# Shaping an antibody Fv against an rRNA maturation factor

The standout residue at this site is a lysine on a helix, touched by all three heavy-chain CDR loops of the starting antibody. It belongs to an arginine-rich face of an rRNA maturation factor from the Microgenomates group.

Target, possibly one domain: MIRILITRQARYPTDIRELRERVKTTLTKQGVGQAEVSVALVGERKMRELAQKYLGESSKYPVHEVLSFPSSGDIAFPDSGKLTQLGDIVICYPEARKIAIKRNRMMDDVIGELAQHATLHLLGIHHD

Starting Fv: VH: QITLKESGPTLVKPTQTLTLTCTVSGFSLTDYYIHWIRQPPGKALEWLGVIDDDDETDYNAAFMSRLTITKDNSKNQVVLTMNNMDPVDTATYYCARIDLFSPFLDYWGQGTLVTVSS VL: DIQMTQSPSSLSASVGDRVTITCKASQDIDIELAWYQQKPGKAPKLLIYDASFRYTGVPDRFSGSGYGTDFTFTISSLQPEDIATYFCQQYYKEPLTFGQGTKLEIK

Predicted structure:
Amino acid sequence: MIRILITRQARYPTDIRELRERVKTTLTKQGVGQAEVSVALVGERKMRELAQKYLGESSKYPVHEVLSFPSSGDIAFPDSGKLTQLGDIVICYPEARKIAIKRNRMMDDVIGELAQHATLHLLGIHHD
Amino acid sequence: QITLKESGPTLVKPTQTLTLTCTVSGFSLTDYYIHWIRQPPGKALEWLGVIDDDDETDYNAAFMSRLTITKDNSKNQVVLTMNNMDPVDTATYYCARIDLFSPFLDYWGQGTLVTVSS
Amino acid sequence: DIQMTQSPSSLSASVGDRVTITCKASQDIDIELAWYQQKPGKAPKLLIYDASFRYTGVPDRFSGSGYGTDFTFTISSLQPEDIATYFCQQYYKEPLTFGQGTKLEIK
């Protein structure tokens, strides 16, 4: 079982079904059958805060369009099942919009590509 | 220990402005979104709006002309201001939180009843 | 706005009974639905999120299912402490909207 948790505000319109399916398909193509991943759509300020906190970046660095934060823990389900928590994906919606405009792409396609890329990064990071 | 507590007046006259304060403890407002929700007596809950971790707000269109949500992270406070109160605005007002990575309201305040009458 | 319609509006059942409450969304909300329990004078408590997942500490007798527009909440064996109003809430799209609630009583 694969569980994809998605968070966003109304000012960040997103096709939730398409985004969930994109992450799920990426995981299943890599042979992952049981996992939890979260995806958060955030603004520029929050992305800078996360980059400063977890990557040690100064405020002068360019804003990331996507970050992934791997996890090494299991999550206990209320129904007594366990999923491996792979980690959290953070997509900067304003940066994704800049990409969509510059490359003449649909916003949900750009978000899906960023989510796919970040999902692969979670799978390439060793869990401690 | 995670808590949210609504405070402010319990009685407001029609046309007056309501100001409610949600005081939080046990978590940082820089990591959580705060929602305001109300429940008129005997009716369904109504979502009013949200202030996110970046101080950006989204409001229910039905209320957005009268509604302002602000916060002060250093005081652990989120403030609801609602102008031009009417008797139909009589309700219990709640604040509640969502973390960045989960889509559900996991902790709610106890609520405060605000009565709007002359 | 997405309308959430619950049925029944009230329900009377005996201890040990299986209780079922339904929630219909006015448009497709995928699985973005929660169920809450609210006792008189208290704040709502989250029971189920993403249509079917129990929140931490919620007893196994509470369950949910559904996808798209039709959702079901079930108490497998009603207990005396389950007297409350139960309601659904969608978080697919702002404004967040709530069902009118189902008042559950013990016979």
């Amino acid at each position: 079982m694969i569980r994809i948790l998605i968070t966003r505000q109304a000012r960040y319109p997103t096709d939730i079904r398409e985004l969930r399916e994109r992450v799920k398909t990426t995981l299943t193509k890599q042979g992952v059958g049981q996992a939890e991943v979260s995806v958060a759509l955030v603004g520029e300020r929050k992305m800078r805060e996360l980059a400063q906190k977890y990557l040690g970046e100064s405020s002068k660095y360019p804003v990331h369009e996507v970050l992934s934060f791997p996890s090494s823990g299991d999550i206990a389900f209320p129904d007594s099942g366990k999923l491996t928590q792979l980690g959290d994906i953070v997509i900067c919606y304003p940066e994704a919009r800049k990409i969509a405009i510059k490359r003449n792409r649909m916003m949900d396609d750009v978000i899906g590509e960023l989510a796919q890329h970040a999902t692969l990064h979670l799978l390439g990071i060793h869990h401690d | 220990q995670i808590t949210l507590k609504e405070s402010g007046p319990t009685l407001v006259k029609p046309t007056q402005t309501l100001t409610l304060t949600c005081t939080v403890s046990g978590f940082s407002l820089t990591d959580y979104y705060i929602h305001w929700i109300r429940q008129p007596p005997g009716k369904a809950l109504e979502w009013l709006g949200v202030i996110d971790d970046d101080d950006e707000t989204d409001y229910n269109a039905a209320f957005m002309s009268r509604l302002t949500i602000t916060k002060d992270n250093s005081k652990n406070q989120v403030v609801l201001t609602m102008n031009n109160m009417d008797p139909v605005d009589t309700a219990t007002y709640y604040c509640a939180r969502i973390d960045l990575f989960s889509p559900f309201l996991d902790y709610w305040g106890q609520g405060t009843l605000v009565t709007v009458s002359s | 706005d997405i309308q959430m319609t619950q049925s029944p509006s009230s329900l009377s059942a005996s201890v040990g009974d299986r209780v079922t409450i339904t929630c219909k969304a006015s448009q497709d909300i995928d699985i973005e639905l929660a169920w809450y329990q609210q006792k008189p004078g208290k704040a709502p408590k989250l029971l189920i999120y993403d249509a079917s997942f129990r929140y931490t500490g919620v007893p196994d007798r509470f369950s949910g299912s559904g996808y798209g527009t039709d959702f079901t909440f079930t108490i497998s064996s009603l207990q005396p402490e389950d007297i409350a109003t139960y309601f659904c809430q969608q978080y697919y799209k702002e404004p967040l909207t709530f069902g009118q609630g189902t008042k559950l009583e013990i016979k």

Every structure and binding outcome here is computed, and none is measured. H: and L: mark the binder's heavy and light chains, unprefixed residues are the target's, and numbering is sequential along each chain. Each trial modifies the incumbent, the best design so far.

## Trial 1: H:Tyr33Leu + H:Leu100Arg + L:Asp30Met

The way I see it, this trio is a large predicted loss for binding. No reliable pose emerges. In the incumbent, H:Tyr33 rests on Gln9, H:Leu100 meets Ala40 and Lys46, and L:Asp30 pairs with Arg17 and Arg20. Arginine beside Lys46 may be repelled, though its effect is not isolated.

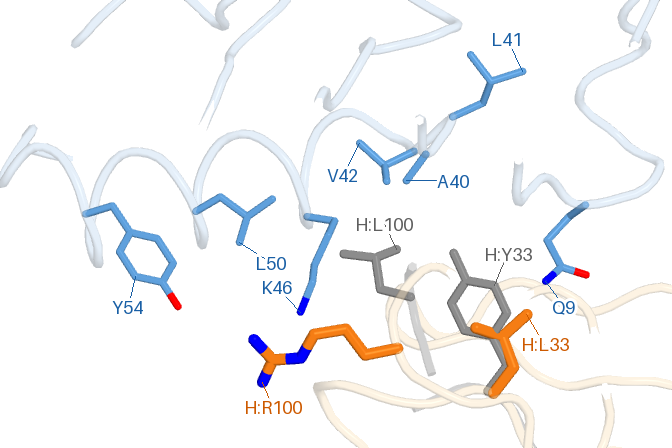
H:Leu100Arg and H:Tyr33Leu overlaid on the earlier pose near Gln9, Ala40 and Lys46, with old side chains gray, new ones orange and target residues blue. Dashes in these pictures mark polar contacts in a single prediction; some don't hold up in repeat predictions, and the text doesn't count them.

## Trial 2: H:Val50Leu + L:Asp30Glu + L:Phe53Trp

Relative to the incumbent, predicted binding deteriorates with these substitutions. L:Glu30 keeps both salt bridges, L:Trp53 adds Leu83, and H:Leu50 grazes Gln9. Framework L:Tyr67 stops packing against Arg17, perhaps displaced by the longer glutamate.

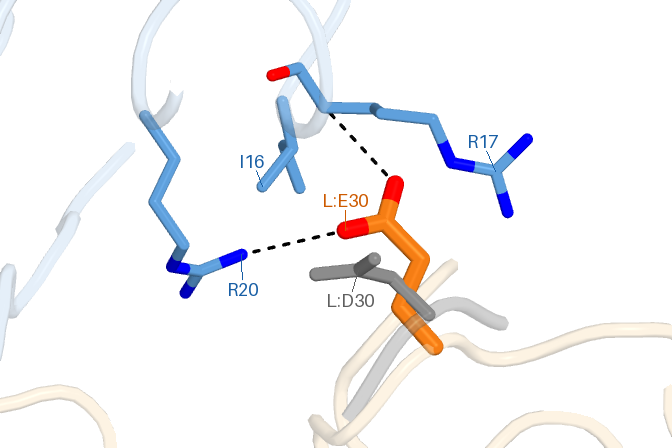
L:Asp30Glu beside Ile16, Arg17 and Arg20.

## Trial 3: H:Ser102Arg

H:Ser102Arg is a predicted improvement and carries forward. This CDR-H3 position goes from brushing Thr7 to making a backbone hydrogen bond with it. H:Pro103 gains Ile6, although L:Glu32 loses its bridge to Arg20. I infer that arginine seats the loop better against the target strand.

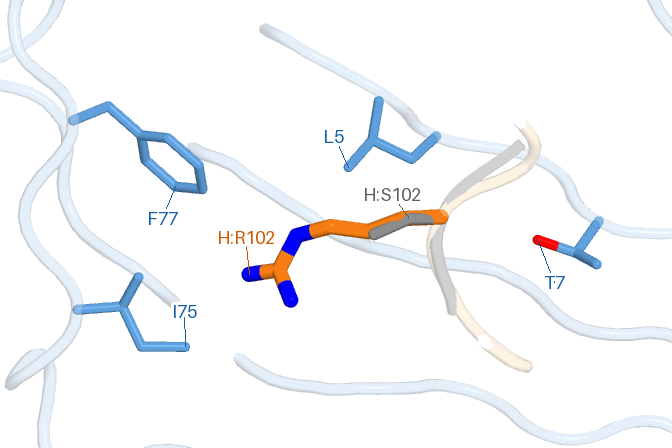
H:Ser102Arg near Leu5 and Thr7.

## Trial 4: H:Asp53Arg + L:Ser52Asp + L:Phe53Ile

This combination is modelled as a far worse binder. It has no dependable pose, but reversing the charge that pairs with Lys46 plausibly creates repulsion. The L:Phe53 ring over Met1 and Arg3 also goes, while L:Ser52 has no steady contact to lose.

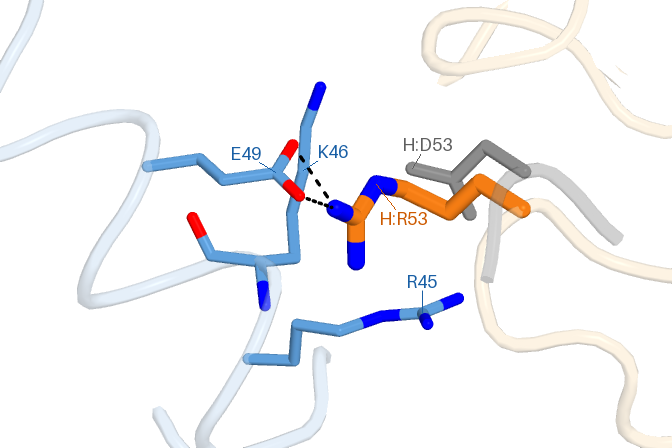
H:Asp53Arg with Arg45, Lys46 and Glu49.

## Trial 5: H:Arg102Met + L:Phe53Ser + L:Tyr92Asp

For this binder, the set greatly hinders predicted binding. H:Met102 lies against Leu5 without the Thr7 bond. L:Ser53 trades aromatic packing for a hydrogen bond to Arg3. L:Asp92 leaves Ile16 and bridges to Arg17, while L:Asp30 loses that bridge. The new polar contacts apparently cannot repay the losses.

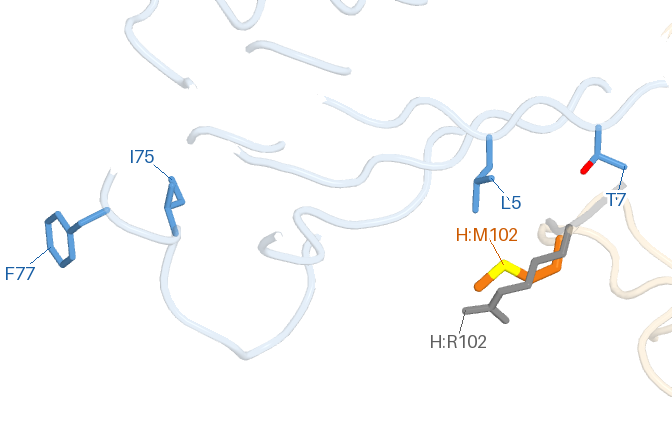
H:Arg102Met near Leu5 and Thr7.

## Trial 6: H:Phe101Val + L:Asp30Arg + L:Phe53Val

I read these substitutions as a heavy loss for computed binding. The pose is unresolved. Valine probably cannot cover Ser38, Ala40, Asp88 and Val90 as H:Phe101 does, and L:Arg30 would face two arginines. The ring against Arg3 disappears too.

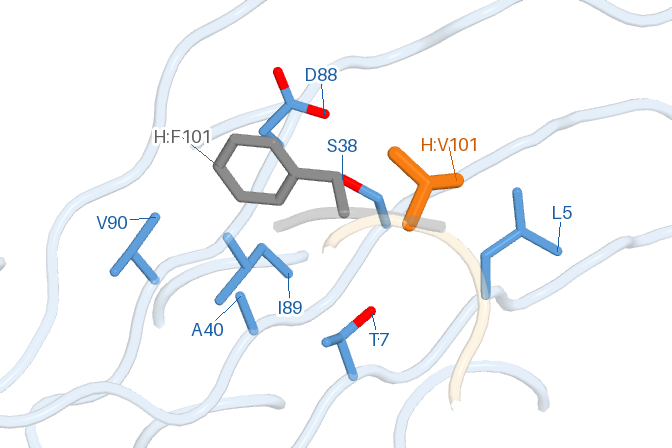
H:Phe101Val with Ser38, Ala40, Asp88 and Val90.

## Trial 7: H:Tyr33Gln + H:Pro103Phe + L:Glu32Ala

Against the incumbent, this trio's predicted binding falls sharply. No trustworthy pose results. Replacing the rigid proline on Ile6 and Thr7 may distort CDR-H3, and alanine cannot keep L:Glu32's salt bridge to Arg8. Gln9 also loses its aromatic partner.

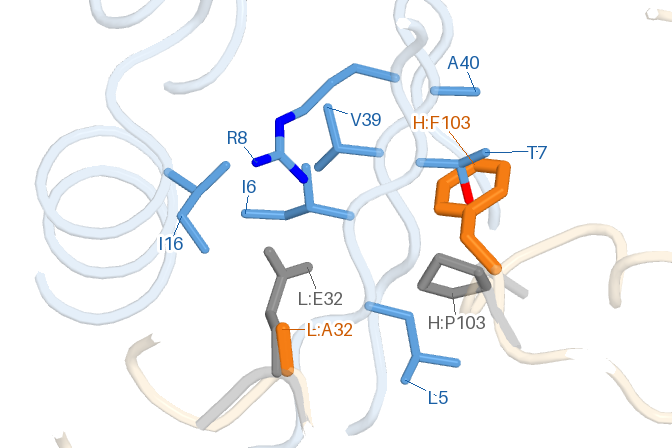
H:Pro103Phe and L:Glu32Ala overlaid on the earlier pose near Ile6, Thr7 and Arg8.

## Trial 8: H:Tyr33Met + H:Ile34Leu

This pair is a computed improvement and joins the incumbent. In CDR-H1, H:Met33 rests on Gln9 as tyrosine does, and H:Leu34, like isoleucine, makes no steady contact. H:Asp54 gains packing against Lys46, but the contacts explain little here.

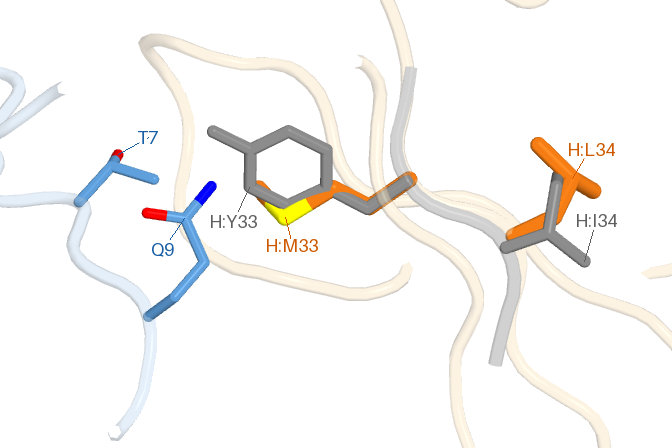
H:Tyr33Met and H:Ile34Leu with Thr7 and Gln9.

## Trial 9: H:Tyr32Asn + H:Asp53Glu + H:Ile98Leu

These substitutions give a better predicted binder, and all three stay. H:Glu53 swaps its Lys46 salt bridge for a hydrogen bond to Gln9, while H:Asp31 picks up Lys46 and H:Asp54 pairs with Arg11. H:Asn32 has no steady contact and H:Leu98 only skims Thr7, so redistributed charge pairing may be the benefit.

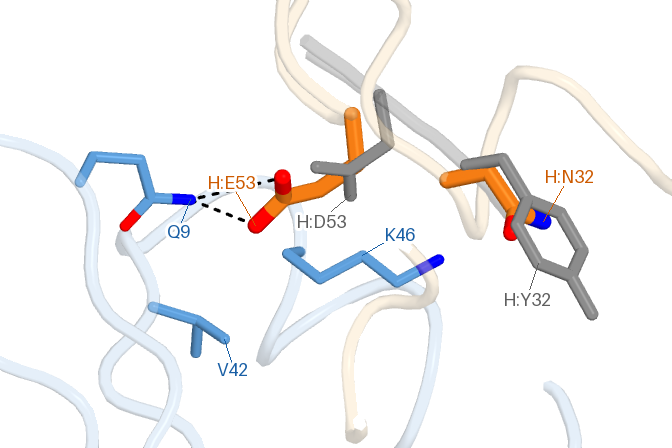
H:Asp53Glu and H:Tyr32Asn with Gln9, Val42 and Lys46.

## Trial 10: H:Leu34Ile + H:Glu53Asp + L:Ile31Trp

For this Fv, the combination hinders modelled binding. H:Asp53 regains the Lys46 bridge but drops Gln9, and L:Trp31 covers only Arg20, like isoleucine. Despite other new bridges, H:Asp54 loses Arg11 and L:Asp30 stops packing against Ile16 and Arg17, which may tip the balance.

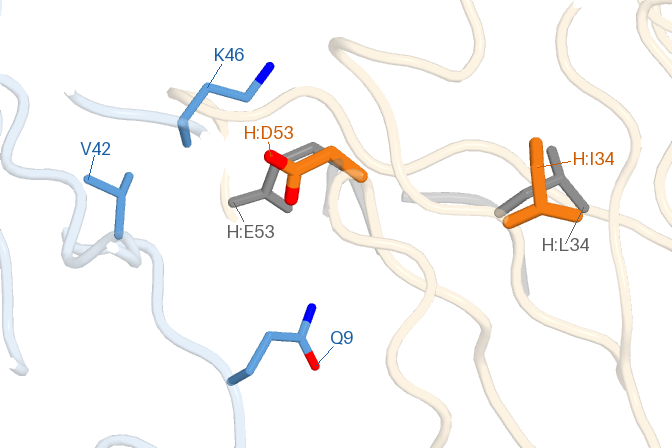
H:Glu53Asp and H:Leu34Ile with Gln9, Val42 and Lys46.

## Trial 11: H:Thr30Asn + H:Glu53Tyr + L:Tyr92Val

To my eye, this set is roughly a non-event for predicted binding, so the incumbent stands. H:Asn30 preserves the backbone bond to Lys46, as L:Val92 does to Arg8 while losing Ile16. H:Tyr53 spreads over Gln9, Val42 and Lys46, possibly offsetting its lost hydrogen bond.

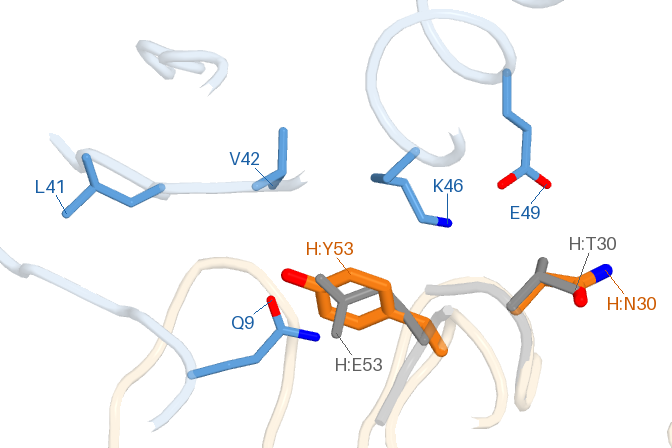
H:Glu53Tyr and H:Thr30Asn with Gln9, Val42 and Lys46.

## Trial 12: H:Thr30Tyr + H:Asp54Gln + L:Phe53Leu

Compared with the incumbent, this trio's computed binding declines. H:Tyr30 and L:Leu53 keep their predecessors' contacts. H:Gln54 reaches Gly43 but, being neutral, forfeits the Arg11 salt bridge, my leading suspect.

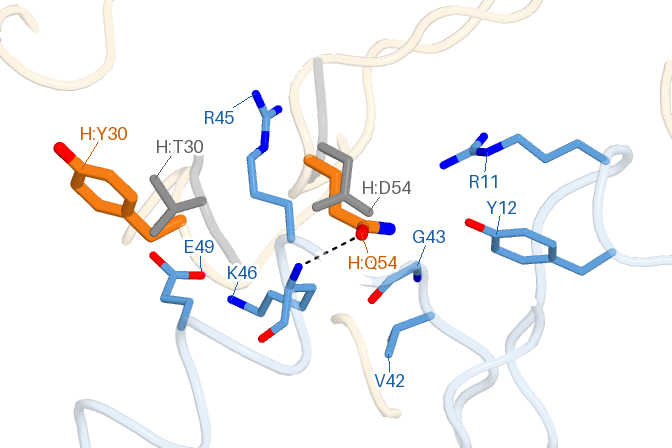
H:Asp54Gln and H:Thr30Tyr near Arg11, Gly43 and Lys46.

## Trial 13: H:Leu98Tyr + H:Asp99Thr + L:Asp28Tyr

This set is expected to be a major setback. H:Tyr98 presses on Thr7 while H:Pro103 loses it, suggesting crowding, and H:Thr99 remains marginal. L:Tyr28 reduces a salt bridge with Arg17 to a glancing touch, and H:Asp54 loses Arg11.

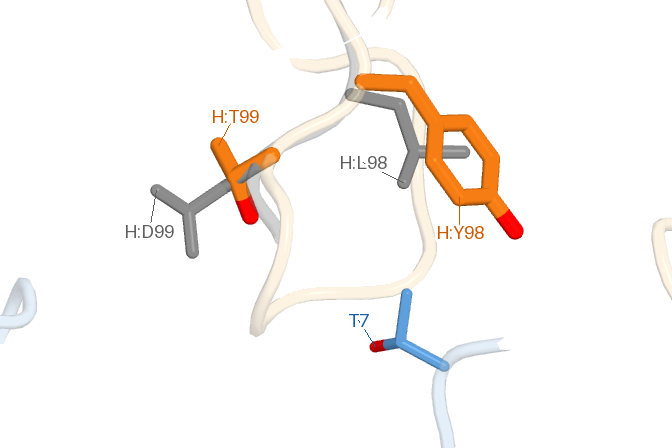
H:Leu98Tyr and H:Asp99Thr beside Thr7.

## Trial 14: H:Asp54Phe + H:Phe101Thr + H:Arg102Ile

The prediction marks this combination as a much poorer binder. Without a credible pose, blame is hard to divide. It replaces the acid facing Arg11, the ring on the target's strands and the residue bonded to Thr7.

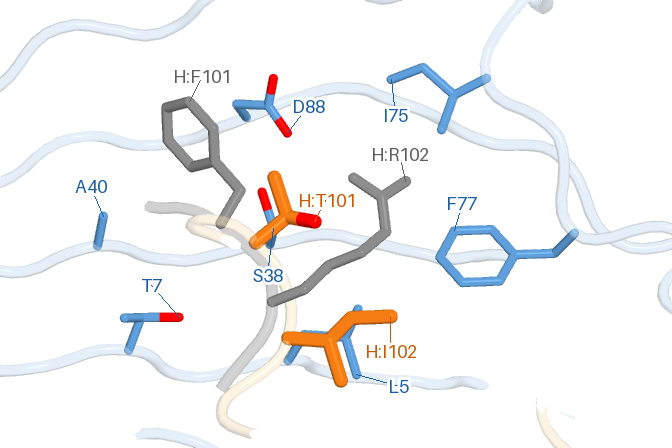
H:Phe101Thr and H:Arg102Ile overlaid on the earlier pose near Thr7, Ser38 and Ala40.

## Trial 15: H:Arg102Gly + L:Asp28Leu + L:Asp50Phe

Here the substitutions severely hinder predicted binding. H:Gly102 loses the Thr7 bond, L:Leu28 loses the Arg17 bridge, and L:Phe50, like the aspartate, hardly meets the target. The pose shifts, and H:Thr30 and H:Asp31 release Lys46. Flexible glycine may loosen CDR-H3.

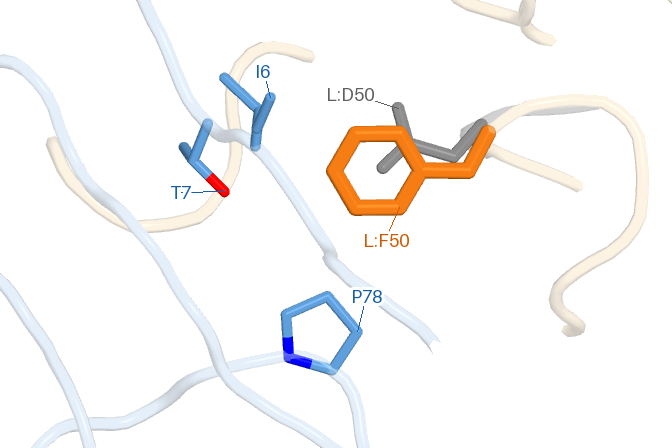
L:Asp50Phe near Ile6, Thr7 and Pro78, with the old binder overlaid on the new pose.

## Trial 16: H:Glu53Asp + L:Asp30Tyr + L:Ile31Trp

As I see it, this trio is a predicted gain for binding, and it is kept. H:Asp53 now holds both the Gln9 bond and the Lys46 bridge. CDR-L1 gives up its bridges to Arg17 and Arg20, but L:Tyr30 covers Ile16 and Arg17, and L:Trp31 extends from Arg20 across both.

Two of these substitutions also appear in trial 10, so the difference lies in L:Tyr30, retained H:Leu34, or both. Adjacent rings may suit the helix because arginines offer hydrocarbon stems and flat faces as well as charge.

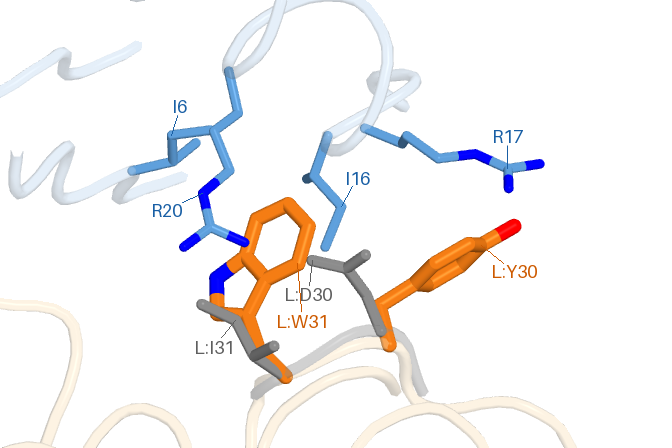
L:Asp30Tyr and L:Ile31Trp with Ile16, Arg17 and Arg20.

## The resulting design

Trial 16 gives the overall best, predicted to bind far better than the start. It carries H:Tyr32Asn + H:Tyr33Met + H:Ile34Leu + H:Ile98Leu + H:Ser102Arg + L:Asp30Tyr + L:Ile31Trp.

Final Fv: VH: QITLKESGPTLVKPTQTLTLTCTVSGFSLTDNMLHWIRQPPGKALEWLGVIDDDDETDYNAAFMSRLTITKDNSKNQVVLTMNNMDPVDTATYYCARLDLFRPFLDYWGQGTLVTVSS VL: DIQMTQSPSSLSASVGDRVTITCKASQDIYWELAWYQQKPGKAPKLLIYDASFRYTGVPDRFSGSGYGTDFTFTISSLQPEDIATYFCQQYYKEPLTFGQGTKLEIK

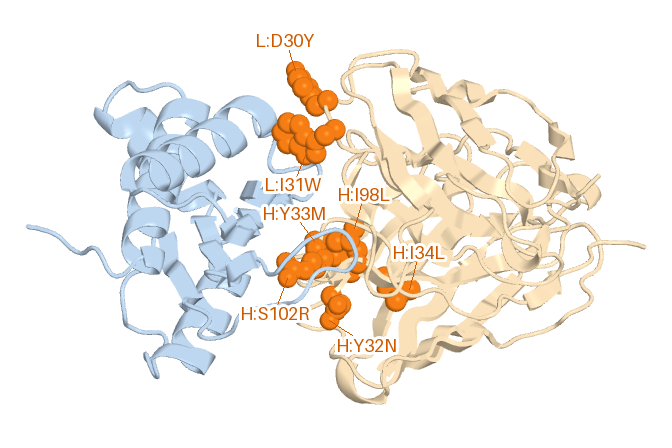
The whole complex, with the target pale blue, the binder pale orange and side chains differing from the start as orange spheres.

## What this target wants

The predictions favor a CDR-H3 fitted against the strands, with hydrophobic H:Leu100, aromatic H:Phe101 and rigid H:Pro103. H:Arg102, the only substitution tested alone, bonds to Thr7 and ultimately pairs with Glu36.

They also favor acids at H:31, H:52 and H:54 facing Lys53, Arg11 and Arg45, and at L:32 facing Arg8. H:53 accommodates aspartate, glutamate or tyrosine depending on context. Methionine serves at H:33, and paired aromatics at L:30 and L:31 suit the helix around Arg17.

The cautions come from combined substitutions and are less certain. Avoid arginine facing Lys46 or Arg17, shrinking H:Phe101, replacing H:Arg102 and neutralizing H:Asp54.